# A nanobody against a fungal 2EXR domain

A histidine, set in a loop just ahead of a leucine and an aspartate, was the landmark of this site on a 2EXR domain-containing protein from Leotiomycetes. The starting nanobody was modelled with CDR1 and CDR2 against that loop and CDR3 over a neighboring patch of leucines and a tyrosine. Every structure here was predicted, and every effect reflects a model's assessment of the interface, with nothing measured.

Target sequence: MFTVFPNLPSELRIKIWQQACYPRTVTLTYTSSTSSFTSSTPPPTLLSVTHESRDEALRIYTLSFGTTSQSPRTYFNPLLDTLYLPRHQEMGYDETLRDFRQLVQDPTGLLNQVRYVAIDHVNVDVKRPWESYNKAVFLRSFKHLDEIALILNADGTGAGDISPLSPTKTTQVKKASQGKLIFEELLIDPERLLKIWYYFRQSFMIEERVLEDVCRDSGREYEAFELPTVRILAKGFEDVAAANAFANGLKAGNHMQAALDMMRS

Starting nanobody: QVQLQESGGGLVQPGGSLRLSCAASGSIISNYRAGWYRQPPGKQREWVATIKPSGKTYYADSVKGRFAISRDNAKNTVYLQMNDLKPEDTAVYYCNAPDRNRESWGQGTQVTVSS

The predicted pose of the binder on its target:
């Protein structure tokens, strides 16, 4: 945006626009009364800077997540963006998550390109019936995932056996609903991270076996699903995340990294 | 950051074959999920094929069975073998290898299939 920018060769200007397309977390919510997906995530800023930046952004971001009832309205970059579907506070992950693939109109095959998906971790003591099944079916909507992020609730709601840092995080989490959503490494015992990872993997394998049995009994072909790398991250906002990342670097770096490396393999 | 350069495009008759190359520098390409995209005249860029670090490959339905993505680690190069080419395969072909935080694209190579 400097006085020399307009004088650059167009190829260099295009590369600058491409570098400005940072990874985003795109939060997607389904509303049954309108049979539509919407997002509270702002559209990419490049769409409104210049004509040139908009043209480049439209090559990168695709309007996505339409239904038979509503045109697609959410810009998404399947190469870098993380698709996040938050858990309903009271109803958990219900049948709308299970039915995601049927609800989304995907004429361009975007779901096959999605690399990163995030879903909330659900503690055993608050898990609702069929919630693990609904998650497993939902994840099968994406054939080529590189990563699944399990999101721990920083204020402790729904996260049960994960204690985030101090009680002061509860206050900041309330304010953080106003900030930019980010997902950060947690300052917690690596043994707790491995336990969460293990229970997720075991729950997923159980649900895949159920799906295989259903397919066999109905004469449908079962396609195995390759579980990608699973990361465990905290939902937070910039102020809380910075404090946590700094504290993590001072206290738990080696043990935290070893646990994370094990979960990635 | 990896730097990418495509080559191997050209003019070919329907039913013919071409092999596109994507030479990487600045990083080892086998550490990346690498892919091929294409932009037909007047259309949006569309996904063609992907190869993961594990070596697993994936293809768009429109090219499955005709195209093959591969990698030569010694040459730090990704390939797209295109067989049984059709006029609708006419496009500028782009190689990419985005990491978690950044897109990395080549400059493109023109493939024209004339009837």
């Amino acid at each position: 945006m400097f006085t020399v920018f307009p004088n650059l060769p167009s190829e260099l200007r295009i590369k600058i626009w491409q570098q400005a397309c940072y990874p985003r977390t795109v939060t997607l919510t389904y509303t049954s009364s309108t049979s539509s997906f919407t997002s509270s995530t702002p559209p990419p800023t490049l769409l409104s800077v210049t004509h040139e930046s908009r043209d480049e952004a439209l090559r990168i971001y695709t309007l996505s997540f339409g239904t038979t009832s509503q045109s697609p309205r959410t810009y998404f970059n399947p190469l870098l963006d993380t698709l996040y579907l938050p858990r309903h506070q009271e109803m958990g992950y219900d049948e709308t998550l299970r039915d995601f693939r049927q609800l989304v109109q995907d004429p361009t095959g975007l779901l096959n390109q999605v690399r990163y998906v995030a879903i909330d971790h659900v503690n055993v003591d608050v898990k609702r019936p069929w919630e693990s099944y609904n998650k497993a079916v939902f994840l099968r909507s994406f054939k080529h995932l590189d990563e699944i992020a399990l999101i721990l609730n920083a204020d402790g709601t729904g996260a049960g056996d994960i204690s985030p840092l101090s009680p002061t995080k509860t206050t900041q989490v309330k304010k953080a609903s106003q900030g930019k959503l980010i997902f950060e490494e947690l300052l917690i015992d690596p043994e707790r991270l491995l336990k969460i990872w293990y229970y997720f993997r075991q729950s997923f394998m159980i649900e895949e076996r159920v799906l295989e049995d259903v397919c066999r009994d109905s004469g449908r072909e079962y396609e195995a699903f390759e579980l990608p790398t699973v990361r465990i991250l905290a939902k937070g906002f910039e102020d809380v995340a910075a404090a946590n990342a700094f504290a993590n670097g001072l206290k738990a770096g080696n043990h935290m990294q070893a646990a994370l490396d094990m979960m990635r393999s | 950051q990896v730097q990418l350069q495509e080559s191997g495009g050209g003019l070919v008759q329907p039913g013919g074959s071409l092999r596109l190359s994507c030479a990487a520098s600045g990083s080892i390409i086998s550490n990346y999920r690498a892919g091929w995209y294409r932009q037909p005249p007047g259309k949006q860029r569309e996904w063609v094929a992907t190869i993961k670090p594990s070596g697993k490959t994936y293809y768009a339905d429109s090219v499955k069975g005709r195209f093959a993505i591969s990698r030569d680690n010694a040459k730090n190069t990704v390939y797209l073998q295109m067989n049984d080419l059709k006029p609708e395969d006419t496009a500028v072909y782009y190689c990419n290898a985005p990491d978690r935080n950044r897109e990395s694209w080549g400059q493109g190579t023109q493939v024209t299939v004339s009837s």

Residues are numbered sequentially along each chain, not by an antibody convention. Each mutant was compared with the parent, meaning the best design up to that point.

## CDR3 near the target's Leu80

The first replacement was R100P, in CDR3. The binder's Arg100 hydrogen-bonded to the backbone of the target's Leu80, rested against Tyr116 and formed a salt bridge with Glu147, though it also lay near the positive Arg231. By the model, the mutant was far less likely to bind, and it could not be placed reliably on the target. Proline has neither the reach nor the charge of arginine, and it constrains the backbone, so lost contacts and an altered loop were both plausible causes.

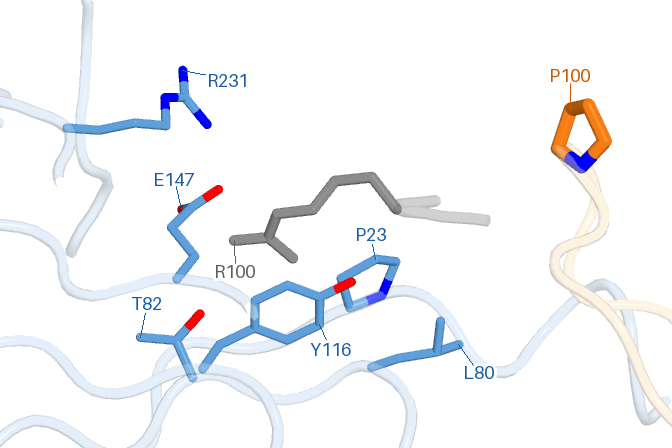
R100P laid onto the parent's pose near the target's Leu80, Tyr116, Glu147 and Arg231, with the old side chain gray, the new one orange and target residues blue. Only one of the repeated predictions is pictured each time, with dashes for its possible hydrogen bonds; the discussion ignores those that don't recur across predictions.

N101R changed the next binder residue, an asparagine that only grazed the target's Pro23 and Leu80. It was predicted to be strongly deleterious, and the binding mode became uncertain. Such light contacts did not explain the loss. Perhaps the asparagine helped shape CDR3, or another arginine between Arg100 and Arg102 concentrated too much positive charge in the loop.

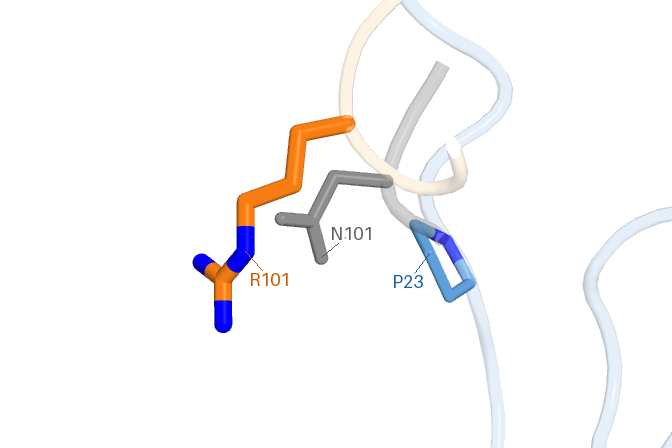
N101R superimposed on the parent's pose, beside the target's Pro23.

D99Y put an aromatic ring in place of a CDR3 aspartate that had marginal contact with the target's Leu80 and Tyr116. This mutant was much less likely to bind, according to the model, which offered no dependable arrangement of the complex. The aspartate may have mattered more to the loop's own conformation than to any direct contact.

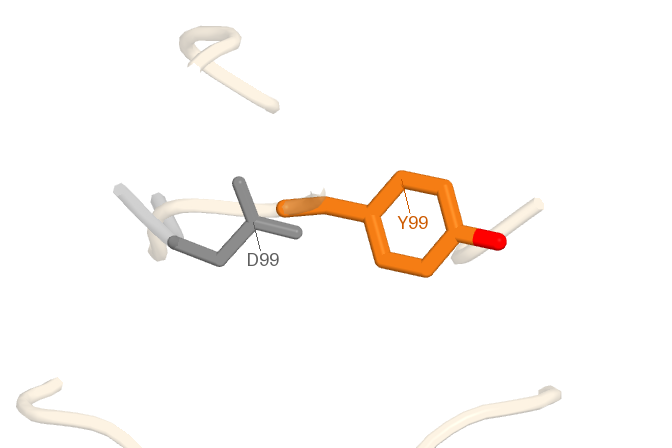
D99Y in close-up, with no target residue near enough to be drawn.

## The acidic pair Asp146 and Glu147

R33D reversed a charge in CDR1. The binder's Arg33 formed a salt bridge with the target's Asp146, hydrogen-bonded to the backbone of His144 and lay against Arg115, despite their like charges. The replacement was predicted to be deleterious, and it left the nanobody's position in doubt. An aspartate might have complemented Arg115, but it could not donate the hydrogen bond and would probably have repelled Asp146.

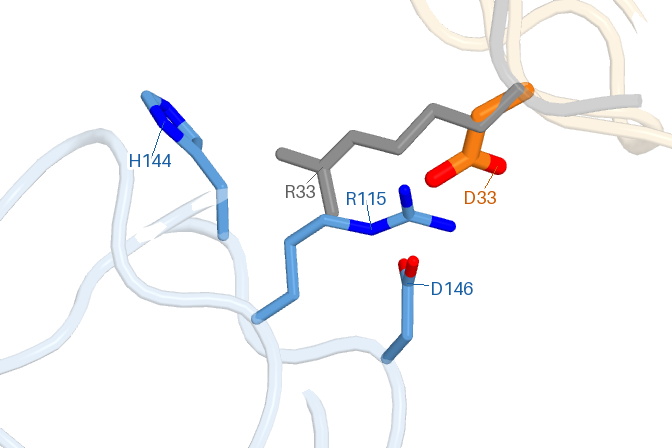
R33D laid onto the parent's pose, with the target's Arg115, His144 and Asp146.

R33E exchanged the same arginine, with its links to His144 and Asp146, for the longer acid. The model made this mutant far less likely to bind and again settled on no clear complex. Extra reach did not help, which suggested that the trouble lay in the negative charge or in the loss of the arginine itself.

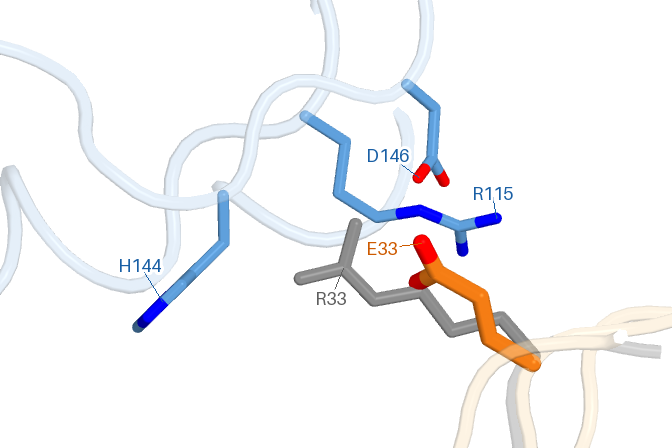
R33E overlaid on the parent's pose, facing the target's Arg115, His144 and Asp146.

In CDR2, K52H replaced a lysine that also formed a salt bridge with the target's Asp146. The predicted effect was severely deleterious, with no trustworthy geometry to inspect. Histidine is shorter than lysine and mostly uncharged at neutral pH, so it probably could not sustain the ion pair.

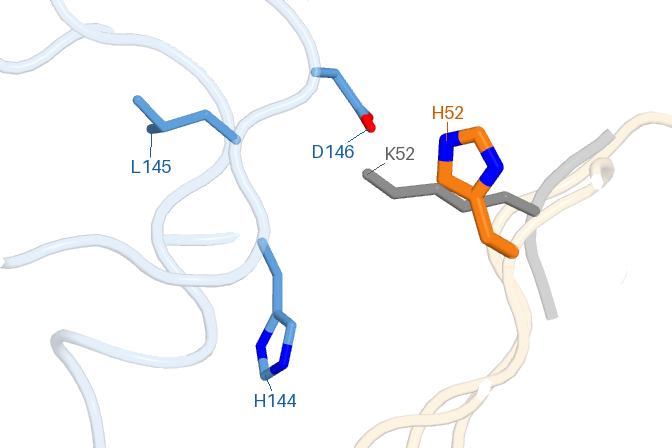
K52H beside the target's His144, Leu145 and Asp146.

R100V substituted a small branched side chain for the CDR3 arginine that reached the target's Leu80, Tyr116 and Glu147. Binding became much less likely in the model, and the docking was unreliable. Since valine lacks proline's ring, backbone constraint alone was a poor explanation for this position. Both mutants had lost a long, positive side chain, and that seemed the likelier common cause.

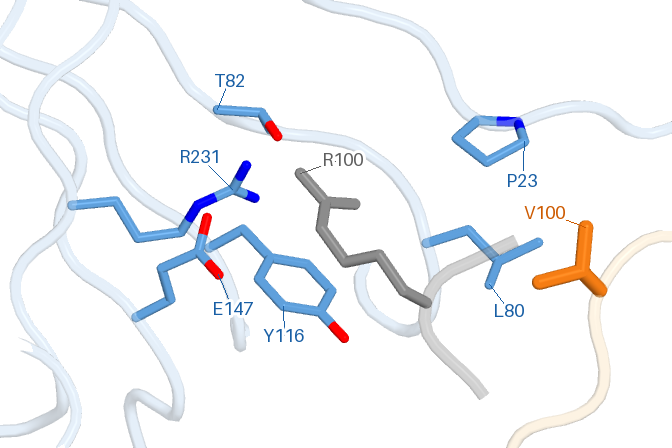
R100V set onto the parent's pose, among the target's Leu80, Tyr116, Glu147 and Arg231.

K52D put an acid where the binder's Lys52 had paired with the target's Asp146. It too was predicted to be strongly deleterious, and no convincing complex emerged. Repulsion could have contributed, but the histidine result suggested that giving up the lysine was costly in itself. The starting design was still the parent.

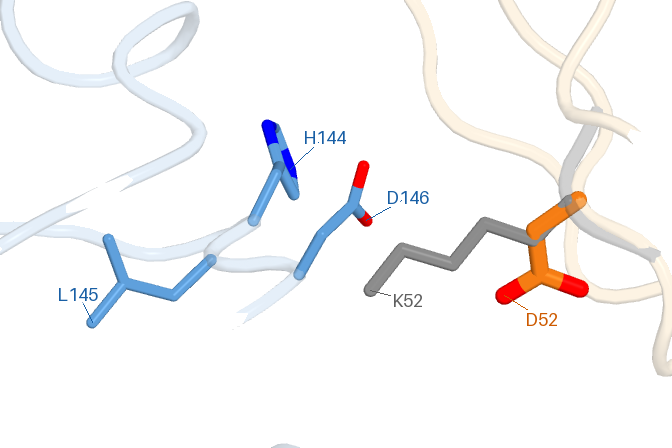
K52D laid onto the parent's pose, near the target's His144, Leu145 and Asp146.

## CDR3 along Leu79 and Arg115

P98Q altered the binder's Pro98, near the start of CDR3, whose ring sat against the target's Leu79. By the model, the mutant was far less likely to bind, and its orientation was poorly defined. A longer, polar side chain may have been hard to accommodate against the leucine.

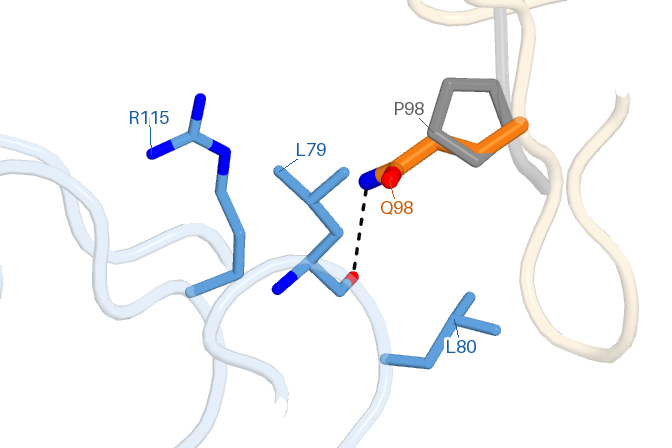
P98Q with the target's Leu79, Leu80 and Arg115.

P98A replaced the same ring, and its contact with Leu79, with a methyl group. This was predicted to be strongly beneficial, and the mutant became the parent. Ala98 only brushed the target's Leu79 and Arg115, but new hydrogen bonds appeared elsewhere. The backbone of the binder's Asp99 now bonded to Arg115, and the framework residue Arg45 reached the backbone of the target's Arg59.

Removing the ring may have let CDR3 settle into a better fit. Glutamine had removed it too, however, so the position seemed also to need a small, nonpolar side chain. The gain apparently came through other residues more than through the alanine's own contacts.

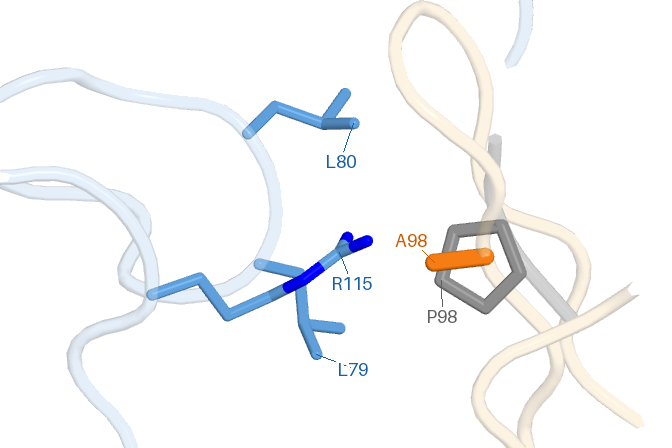
P98A with the target's Leu79, Leu80 and Arg115.

On this new parent, R102K exchanged one basic CDR3 residue for another. Arg102 had made only glancing contact with the target's Gln19, Tyr22 and Leu80. The replacement was predicted to be essentially neutral and was not carried forward. Lys102 did hydrogen-bond to the backbone of Gln19, but a bond at the edge of an interface competes with water and may add little.

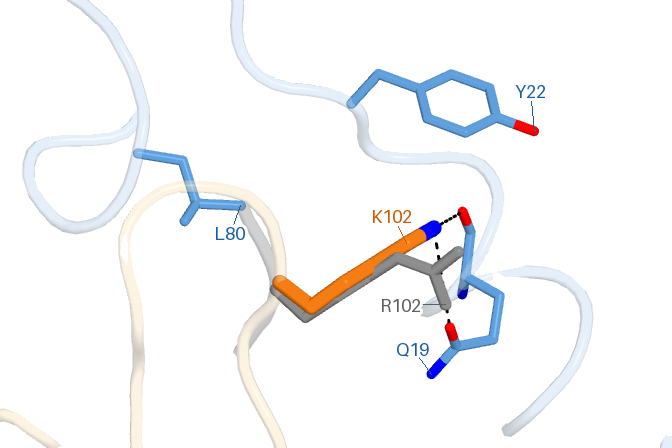
R102K near the target's Gln19, Tyr22 and Leu80.

D99Y was then made in the Ala98 background, where the backbone of the binder's Asp99 hydrogen-bonded to the target's Arg115. Once more the mutant was much less likely to bind, by the model, and its placement was uncertain. Tyrosine has the same backbone atoms, and it had been just as poorly tolerated before that bond existed. Its bulk, or the loss of the acid, may have disturbed the loop in both parents.

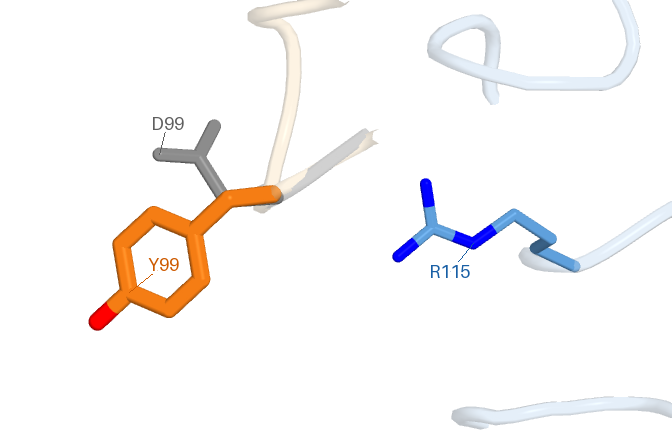
D99Y overlaid on the parent's pose, next to the target's Arg115.

## The His144 loop

Y58F removed the hydroxyl from a CDR2 tyrosine whose ring lay against the target's His144. The model judged this mutant more likely to bind, and it became the parent, now carrying P98A+Y58F. Phe58 kept the contact with His144, while the binder's Lys52 gained both a close contact with that histidine and a hydrogen bond to its backbone. The ring thus appeared to be the useful part of the tyrosine, and losing the hydroxyl may have let CDR2 sit more snugly.

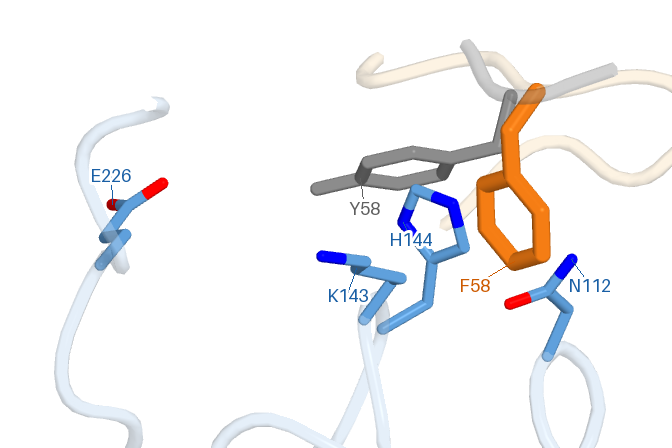
Y58F among the target's Asn112, Lys143, His144 and Glu226.

R33E was made again on this parent, in which the binder's Arg33 still touched the target's Arg115 and bonded to Asp146 and the His144 backbone. It was predicted to be strongly deleterious and was not kept, but this time the contacts could be examined. Glu33 formed a salt bridge with Arg115, at the price of lying near the negative Asp146.

The binder's Lys52 lost its close contact with His144 and its hydrogen bond to the Leu145 backbone, and it now lay near the positive Arg115. In the framework, Trp47 gained contact with His144, while Arg45 no longer rested on the target's Arg59. The new salt bridge apparently could not repay the disruption around Asp146. Removing a like-charge pair was no help when the same arginine made several favorable contacts.

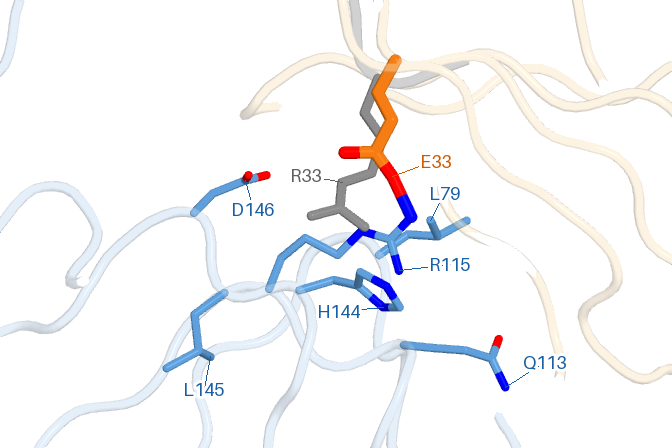
R33E with the surrounding target residues, including Arg115, His144, Leu145 and Asp146.

## The interface as a whole

The best design was P98A+Y58F. Its complex was predicted with confidence, and by the model it was far more likely to bind than the starting nanobody.

Final nanobody: QVQLQESGGGLVQPGGSLRLSCAASGSIISNYRAGWYRQPPGKQREWVATIKPSGKTFYADSVKGRFAISRDNAKNTVYLQMNDLKPEDTAVYYCNAADRNRESWGQGTQVTVSS

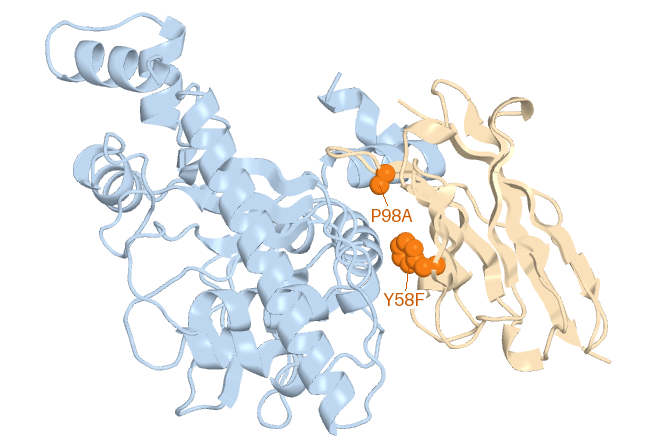
The whole final complex, with the target pale blue, the binder pale orange and the side chains changed from the start as orange spheres.

The predictions favored long, positive side chains facing the target's loop from His144 to Asp146. The binder's Arg33 and Lys52 both paired with Asp146 and hydrogen-bonded to the loop's backbone, while position 58 did better with a plain aromatic ring against His144. Acids at 33 or 52 were disfavored, even with the target's Arg115 nearby, as was histidine at 52.

In CDR3, the predictions favored a small, nonpolar alanine at 98 against the target's Leu79, over either proline or glutamine. They also favored keeping Asp99 over tyrosine, Asn101 over arginine, and Arg100 over proline or valine. Arg100's remaining contact in the final model was with Tyr116, so its length may have mattered as much as its charge. Position 102 accepted either arginine or lysine.

Other modelled contacts were never tested by replacement. The binder's Lys56 paired with the target's Glu226, its Glu103 met Asn77 and Leu80, and its framework residues Arg45, Trp47 and Trp105 lay against Arg59, Gln113 and Gln18, respectively. Overall, the predictions favored preserving the basic residues around Asp146 and trimming selected side chains nearby, while avoiding added bulk in CDR3, even where the original residue hardly met the target.